The site on this polyketide cyclase, from an unclassified Actinomycetota, poses a mixed chemical problem. A helical stretch presents aliphatic side chains and then charged ones, while nearby strands and loops add tyrosine, glutamine and arginine. A binder has to cover a greasy surface without leaving the neighbouring polar groups unsatisfied. All structures and binding changes described here are computed predictions, not measurements.

Target sequence: MQSRASVFIDRPVHEVFAFVADLTNQPRWQTGVISATVVGGGPIGIGSRVRIASSYQGRSGESELEVTEFTPDDRIGFRTSSPVRGHGSYAVRADGAGTRVSVSGSVQLEGIASLAGGIAEKMVEREMTRSLERLKAILERRESSGS

Starting minibinder, 94 residues: YSRRESIKGYLFLLRLLEMALEDLPPEERLEFFKEQLRDIARKLEKVPDLPDEYKRRFEDLVEEIEEIDNADEALRVFRDFIRKAEERAEEEES

The binder's first helix lies along the target's Ile112, Leu115, Ala116, Ile119 and Met123, and reaches Gln57, Arg59, Arg126 and Arg130. Its second helix and the following loop cover the nonpolar ridge from the side. Every swap is made in the binder, and each trial is compared with the parent, the best design up to that point.

## Trial 1: Around target Ile112

Swapping Tyr10 to Phe, Leu13 to Phe and Val47 to Ile reduces predicted binding. All three parent residues rest on target Ile112, and Leu13 also meets Leu115 and Ala116. The variant cannot be placed reliably, so no contacts explain the loss.

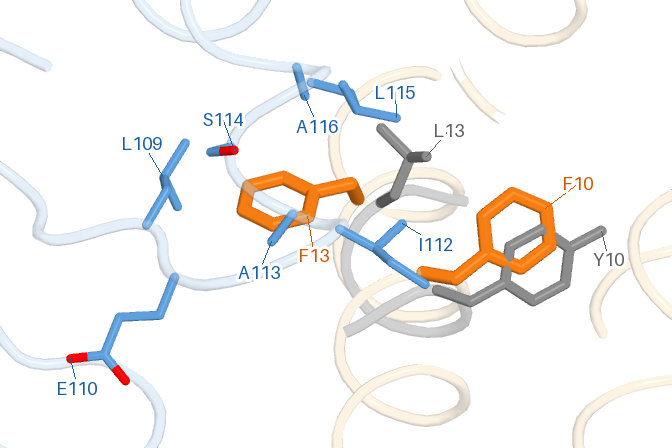
Leu13 to Phe and Tyr10 to Phe, laid onto the parent's pose near target Ile112, Leu115 and Ala116, with old side chains gray, new ones orange and target residues blue. In every panel, a dashed line is a polar contact in that particular model; the text counts only contacts that most of the models share.

## Trial 2: Positions 9, 16 and 26

With Gly9 to Ser, Leu16 to Ile and Pro26 to Lys, the design outperforms the parent in silico and replaces it. Gly9 only grazes the target, whereas Ser9 packs against Ile112 and hydrogen-bonds to the backbone of Glu110, Ile112 and Ala113. A small hydroxyl plausibly suits the exposed backbone where this target helix begins. Ile16 keeps target Ala116 and adds Leu109, while position 26 makes no lasting contact. The credit cannot be divided among the swaps.

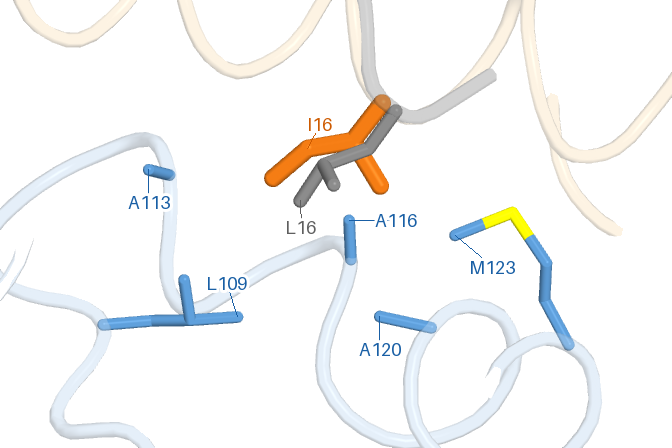
Leu16 to Ile beside target Leu109, Ala113 and Ala116.

## Trial 3: Two rings and an amide

Ser9 to Tyr, Glu22 to Gln and Leu44 to Phe together score below the parent. Tyr9 lies against target Glu110 and Gly111 without the serine's backbone hydrogen bonds, and binder Phe12 and Leu13 lose packing. Gln22 keeps target Gln57 but gives up a salt bridge to Arg59. Phe44 gains target Ile112, apparently too little to compensate.

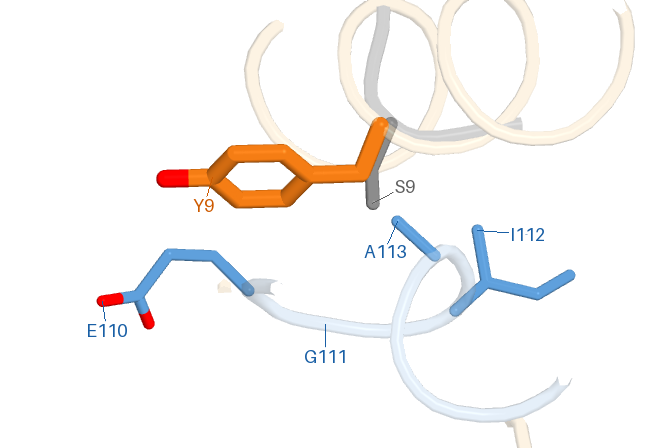
Ser9 to Tyr beside target Glu110, Gly111, Ile112 and Ala113.

## Trial 4: Along the first helix

Predicted affinity is far lower after Ser6 to Tyr, Leu13 to Val and Met19 to Phe. In the parent, Ser6 skims target Ile112, Leu13 spans Ile112 to Ala116, and Met19 lies against Arg59 and Met123. Valine may fall short, or the rings may crowd the interface, but without a dependable pose this is conjecture.

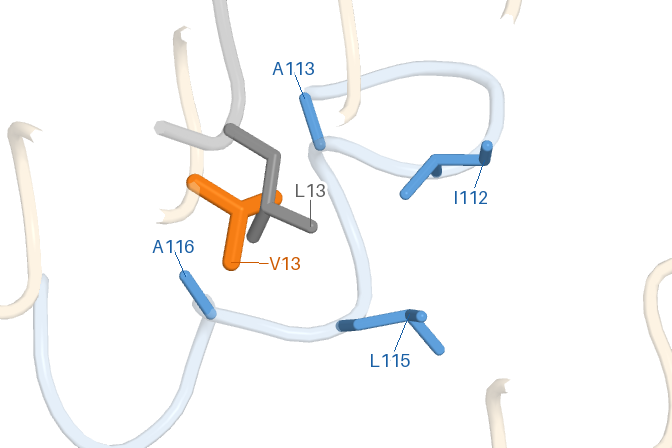
Leu13 to Val beside target Ile112, Ala113, Leu115 and Ala116.

## Trial 5: Facing target Arg59

The combination of Arg15 to His, Glu18 to Ile and Arg79 to Met is predicted to be deleterious. Met79 removes a positive charge near target Arg59, and His15 remains as marginal as Arg15. Ile18, however, loses both the packing and the salt bridge that glutamate makes with Arg59, the likeliest cost.

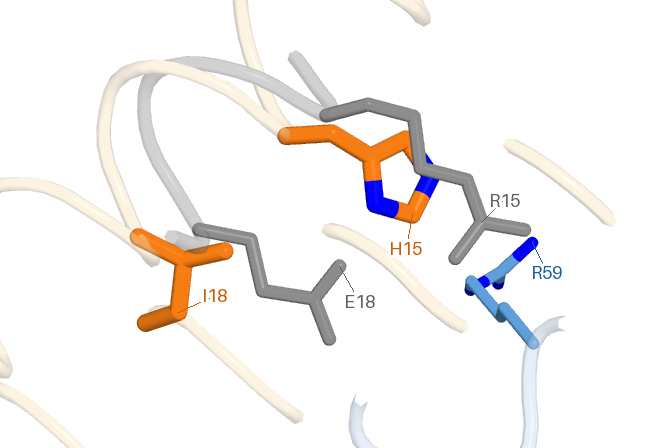
Glu18 to Ile and Arg15 to His near target Arg59.

## Trial 6: Positions 10, 15 and 36

Predicted binding is improved by Tyr10 to Phe, Arg15 to Glu and Gln36 to Asn, and this variant becomes the parent. Phe10 and Asn36 retain their predecessors' packing on target Ile112 and Ile119, respectively. The clearest change is Glu15, which packs and forms a salt bridge with target Arg59. Replacing a like charge with a complementary one probably helps, although it is not tested alone.

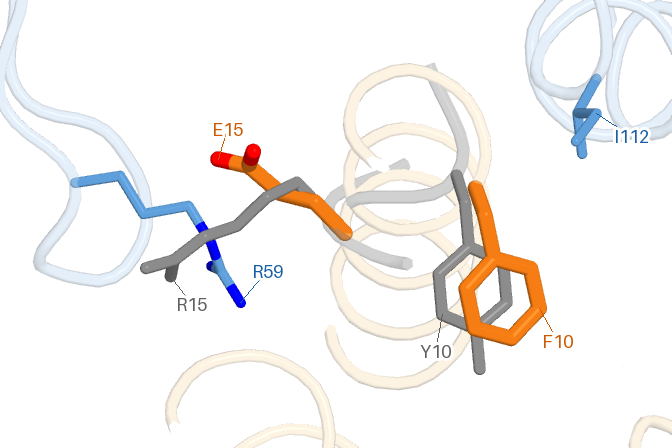
Arg15 to Glu and Tyr10 to Phe with target Arg59 and Ile112.

## Trial 7: Over target Ile112 and Leu115

Leu13 to Phe, Lys43 to Arg and Leu50 to Met yield a design that underperforms badly in silico. In the parent, Lys43 lies on target Leu115, Leu50 on Ile112 and Leu13 on both. No trustworthy arrangement emerges for the variant, leaving the cause unresolved.

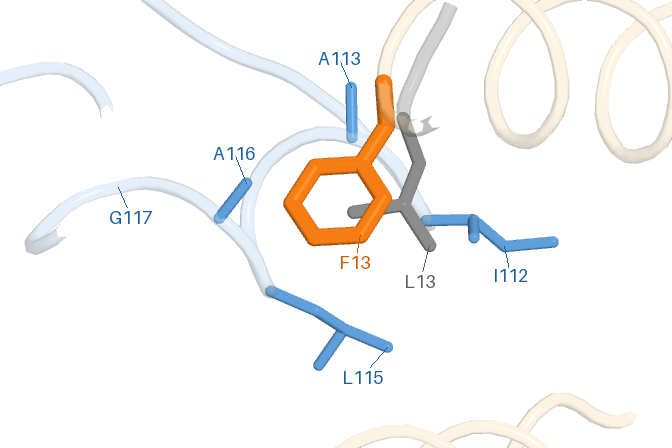
Leu13 to Phe, laid onto the parent's pose near target Ile112, Leu115 and Ala116.

## Trial 8: Positions 6, 22 and 42

After Ser6 to Ala, Glu22 to Asn and Arg42 to Glu, predicted affinity is higher, and all three swaps are carried forward. Asn22 trades a salt bridge with target Arg59 for a hydrogen bond to Gln57. Binder Met19 gains packing on Gln57, and Asp23 gains a backbone hydrogen bond with target Arg130. The shorter amide may let this end of the helix settle closer. Ala6 and Glu42 have little or no target contact, so any contribution from them is presumably indirect.

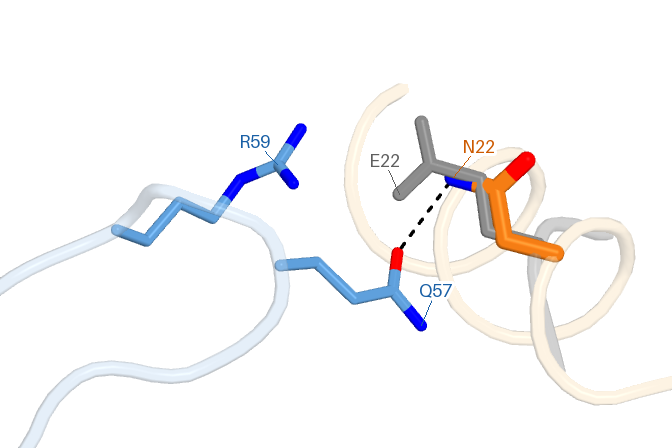
Glu22 to Asn beside target Gln57 and Arg59.

## Trial 9: Nonpolar exchanges

Leu13 to Phe, Ile40 to Leu and Val47 to Ile leave predicted binding essentially unchanged, and the parent stays. Phe13 keeps target Ile112, Leu115 and Ala116 but loses Ala113. Leu40 now packs against target Leu115, and Ile47 holds Ile112. Phenylalanine can thus fit at position 13 in this setting, so its bulk alone does not explain trials 1 and 7.

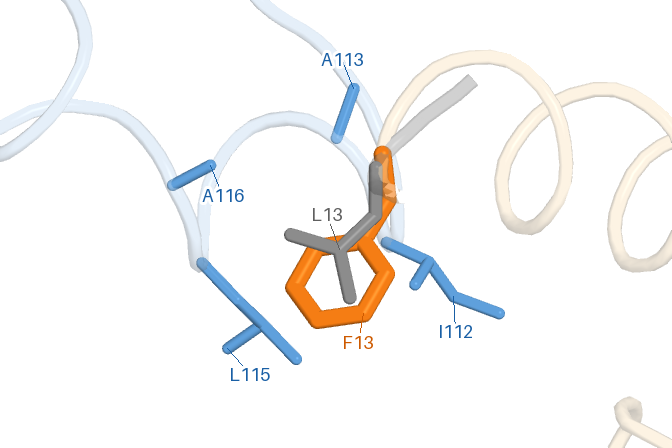
Leu13 to Phe beside target Ile112, Ala113, Leu115 and Ala116.

## Trial 10: The first helix's far end

A variant with Glu18 to Gly, Ala20 to Ser and Asp23 to Glu scores far below the parent. Gly18 forfeits the salt bridge to target Arg59 and may loosen the helix. Ser20 meets target Met123 as binder Met19 leaves it. The longer Glu23 hydrogen-bonds to target Tyr56 and Gln57 and keeps Arg130, but loses Arg126 and packs against the like-charged Glu127.

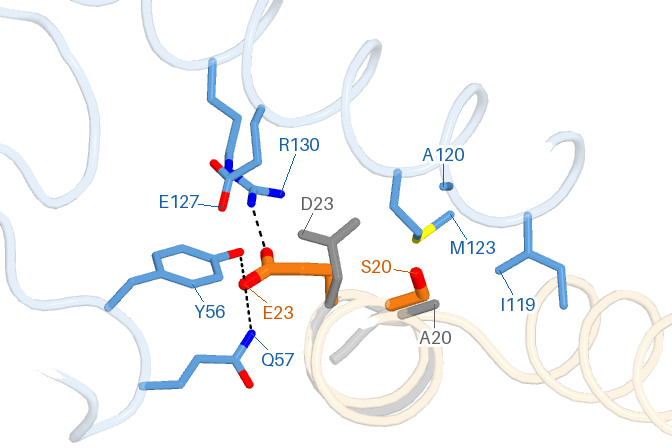
Asp23 to Glu and Ala20 to Ser near target Tyr56, Gln57, Met123, Glu127 and Arg130.

## Trial 11: Positions 6, 23 and 44

Ala6 to Gly, Asp23 to Glu and Leu44 to Ile lower predicted affinity. Glu23 again reaches target Tyr56 and Glu127, now without a salt bridge to either Arg126 or Arg130, suggesting that the extra methylene misplaces the charge. Ile44 largely withdraws from target Leu115, while Gly6, like alanine, only brushes Ile112.

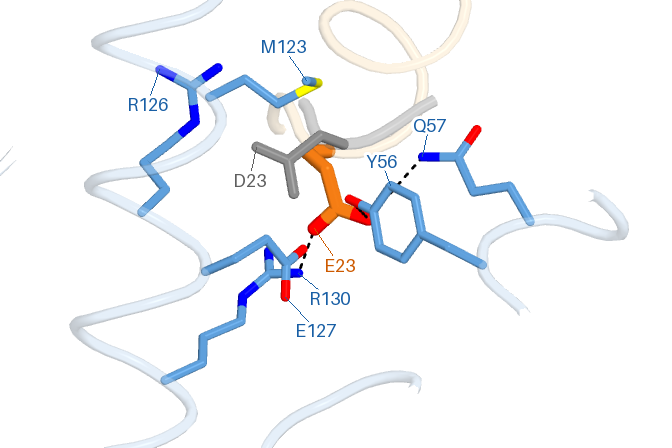
Asp23 to Glu among target Tyr56, Arg126, Glu127 and Arg130.

## Trial 12: Exchanging polar and nonpolar

Together, Ser9 to Leu, Leu13 to Asn and Glu18 to Ala are predicted to be strongly deleterious. Leu9 touches target Ala113 but has no hydroxyl to offer the backbone. Asn13 brings an amide onto a nonpolar patch and loses target Ile112 and Ala116, and Ala18 cannot pair with Arg59. Any of these losses could contribute.

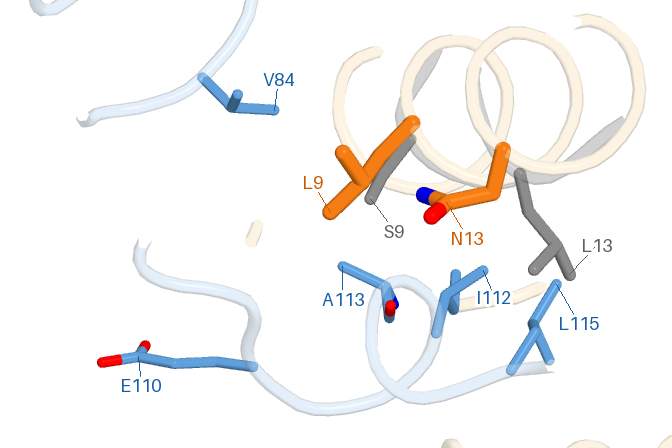
Leu13 to Asn and Ser9 to Leu near target Glu110, Ile112, Ala113 and Leu115, with the old binder laid onto the new pose.

## Trial 13: The second helix and loop

With Lys43 to Asp, Val47 to Ile and Leu50 to Val, the design underperforms in silico. Asp43 still meets target Leu115, Ile47 moves from Ile112 to Leu115, and Val50 stays on Ile112. The contacts change only modestly, but aspartate may cover a leucine less well than lysine's long aliphatic stem does.

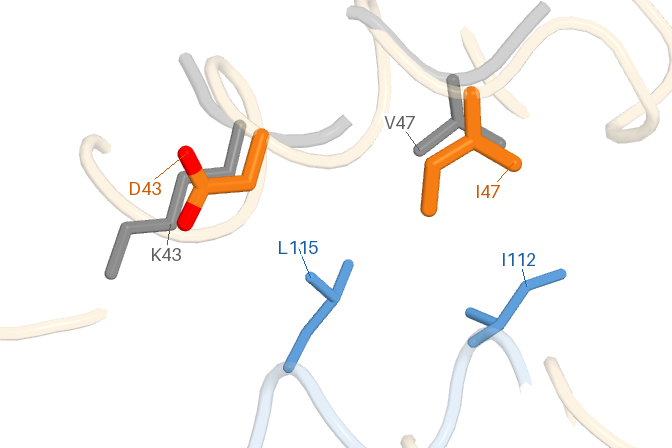
Val47 to Ile and Lys43 to Asp beside target Ile112 and Leu115.

## Trial 14: Positions 9, 22 and 36

Ser9 to Gly, Asn22 to Glu and Asn36 to Gln restore starting residues, and predicted binding is sharply reduced. Gly9 loses the hydrogen bonds to the target backbone. Glu22 regains target Arg59 but drops the hydrogen bond to Gln57, while Gln36 still packs against Ile119. The result supports the value of these hydrogen bonds without separating their effects.

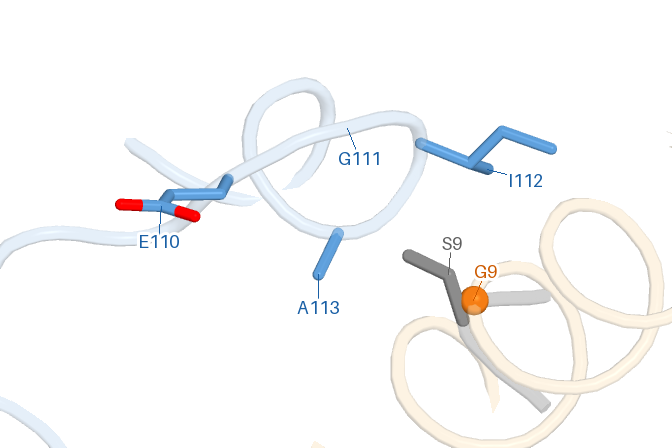
Ser9 to Gly beside target Glu110, Gly111, Ile112 and Ala113.

## Trial 15: Positions 6, 23 and 44 revisited

Predicted affinity is much lower with Ala6 to Asp, Asp23 to Trp and Leu44 to His. These swaps remove the carboxylate serving target Arg126 and Arg130, and put polar groups at positions near Ile112 and Leu115. Such mismatches are plausible causes, but the variant's placement is too uncertain to confirm them.

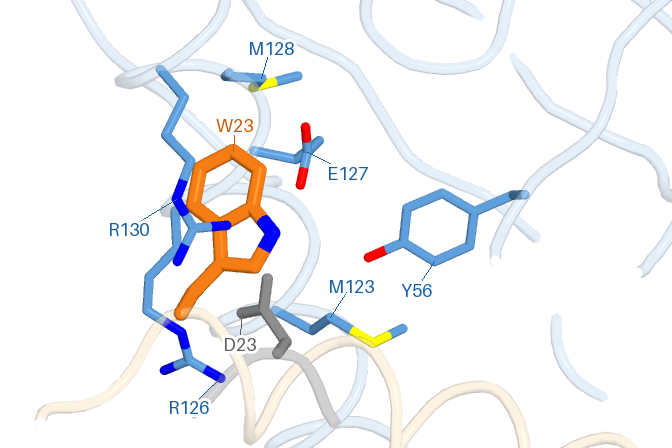
Asp23 to Trp, laid onto the parent's pose near target Met123, Arg126, Glu127 and Arg130.

## Trial 16: Aromatic side chains

Phe10 to Tyr, Asp23 to Trp and Leu44 to Phe together score far below the parent. Tyr10 keeps target Ile112, and Phe44 touches both Ile112 and Leu115. Trp23 spreads over target Met123, Arg126, Glu127 and Arg130 and hydrogen-bonds to Glu127, but the salt bridges are gone. Broader packing seems a poor substitute for charge pairing here.

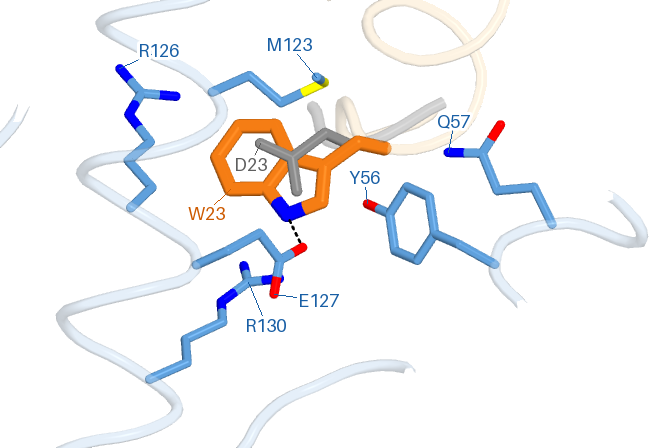
Asp23 to Trp among target Met123, Arg126, Glu127 and Arg130.

## Trial 17: The middle of the first helix

Swapping Phe12 to Leu, Glu15 to Asp and Leu17 to Lys greatly reduces predicted binding. Leu12 keeps target Ala113, and Asp15 forms a salt bridge with Arg59, which Glu15 only grazes in this parent. Lys17 gains packing on target Ala116 and Ile119 and a hydrogen bond to the Ala116 backbone. Binder Leu13, Asp23 and Asn36 lose contacts, however. A charge beside the nonpolar ridge may be costly, though the contacts do not readily explain so large a drop.

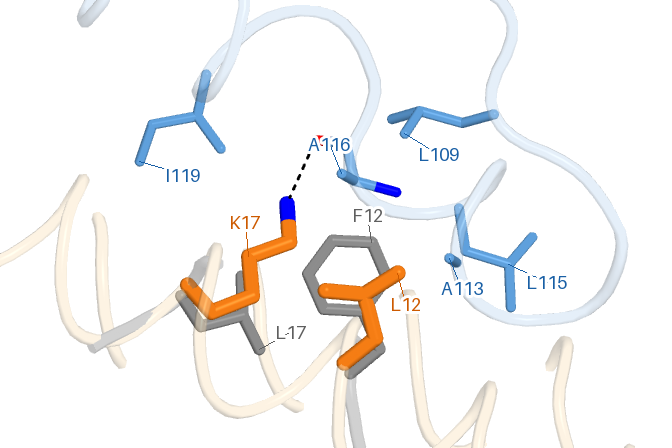
Phe12 to Leu and Leu17 to Lys near target Ala113, Ala116 and Ile119.

## What the target favors

The best design is that of trial 8, which also carries the swaps of trials 2 and 6. It has a confidently modelled interface and far outperforms the start in silico.

Final sequence: YSRREAIKSFLFLLEILEMALNDLPKEERLEFFKENLRDIAEKLEKVPDLPDEYKRRFEDLVEEIEEIDNADEALRVFRDFIRKAEERAEEEES

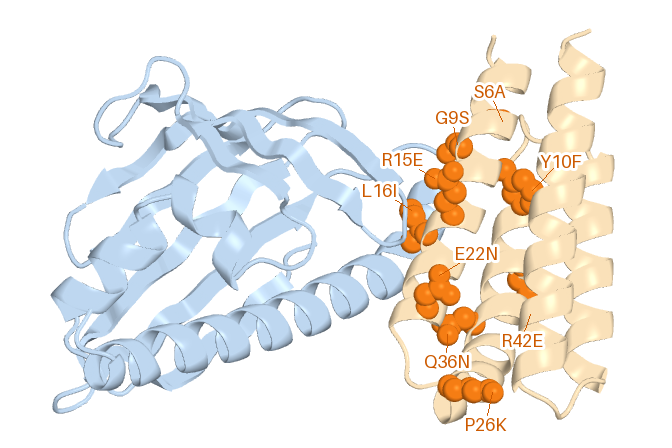
The final complex, with the target pale blue, the binder pale orange and side chains that differ from the start as orange spheres.

Because the swaps come in groups, preferences at single positions remain inferences. The predictions favor nonpolar cover for the target's ridge. Binder Phe10, Leu13, Val47 and Leu50 surround target Ile112, while Phe12 meets Ala113 and Ile16 meets Leu109 and Ala116. Leu44 and the stem of Lys43 cover target Leu115, Phe32 and Asn36 cover Ile119, and Met19 bridges Tyr56 and Met123.

Around this ridge, the predictions favor well-placed polar groups: a small hydroxyl at binder position 9 for the target backbone, an acid at 18 for Arg59, a short amide at 22 for Gln57, and a short acid at 23 for Arg126 and Arg130. Glutamate also appears preferable to arginine at 15, although its salt bridge does not persist. The changes to avoid are those that accompany predicted losses: replacing Ser9 or Glu18, lengthening or enlarging Asp23, shrinking Leu13, and adding polar or charged groups against the nonpolar ridge.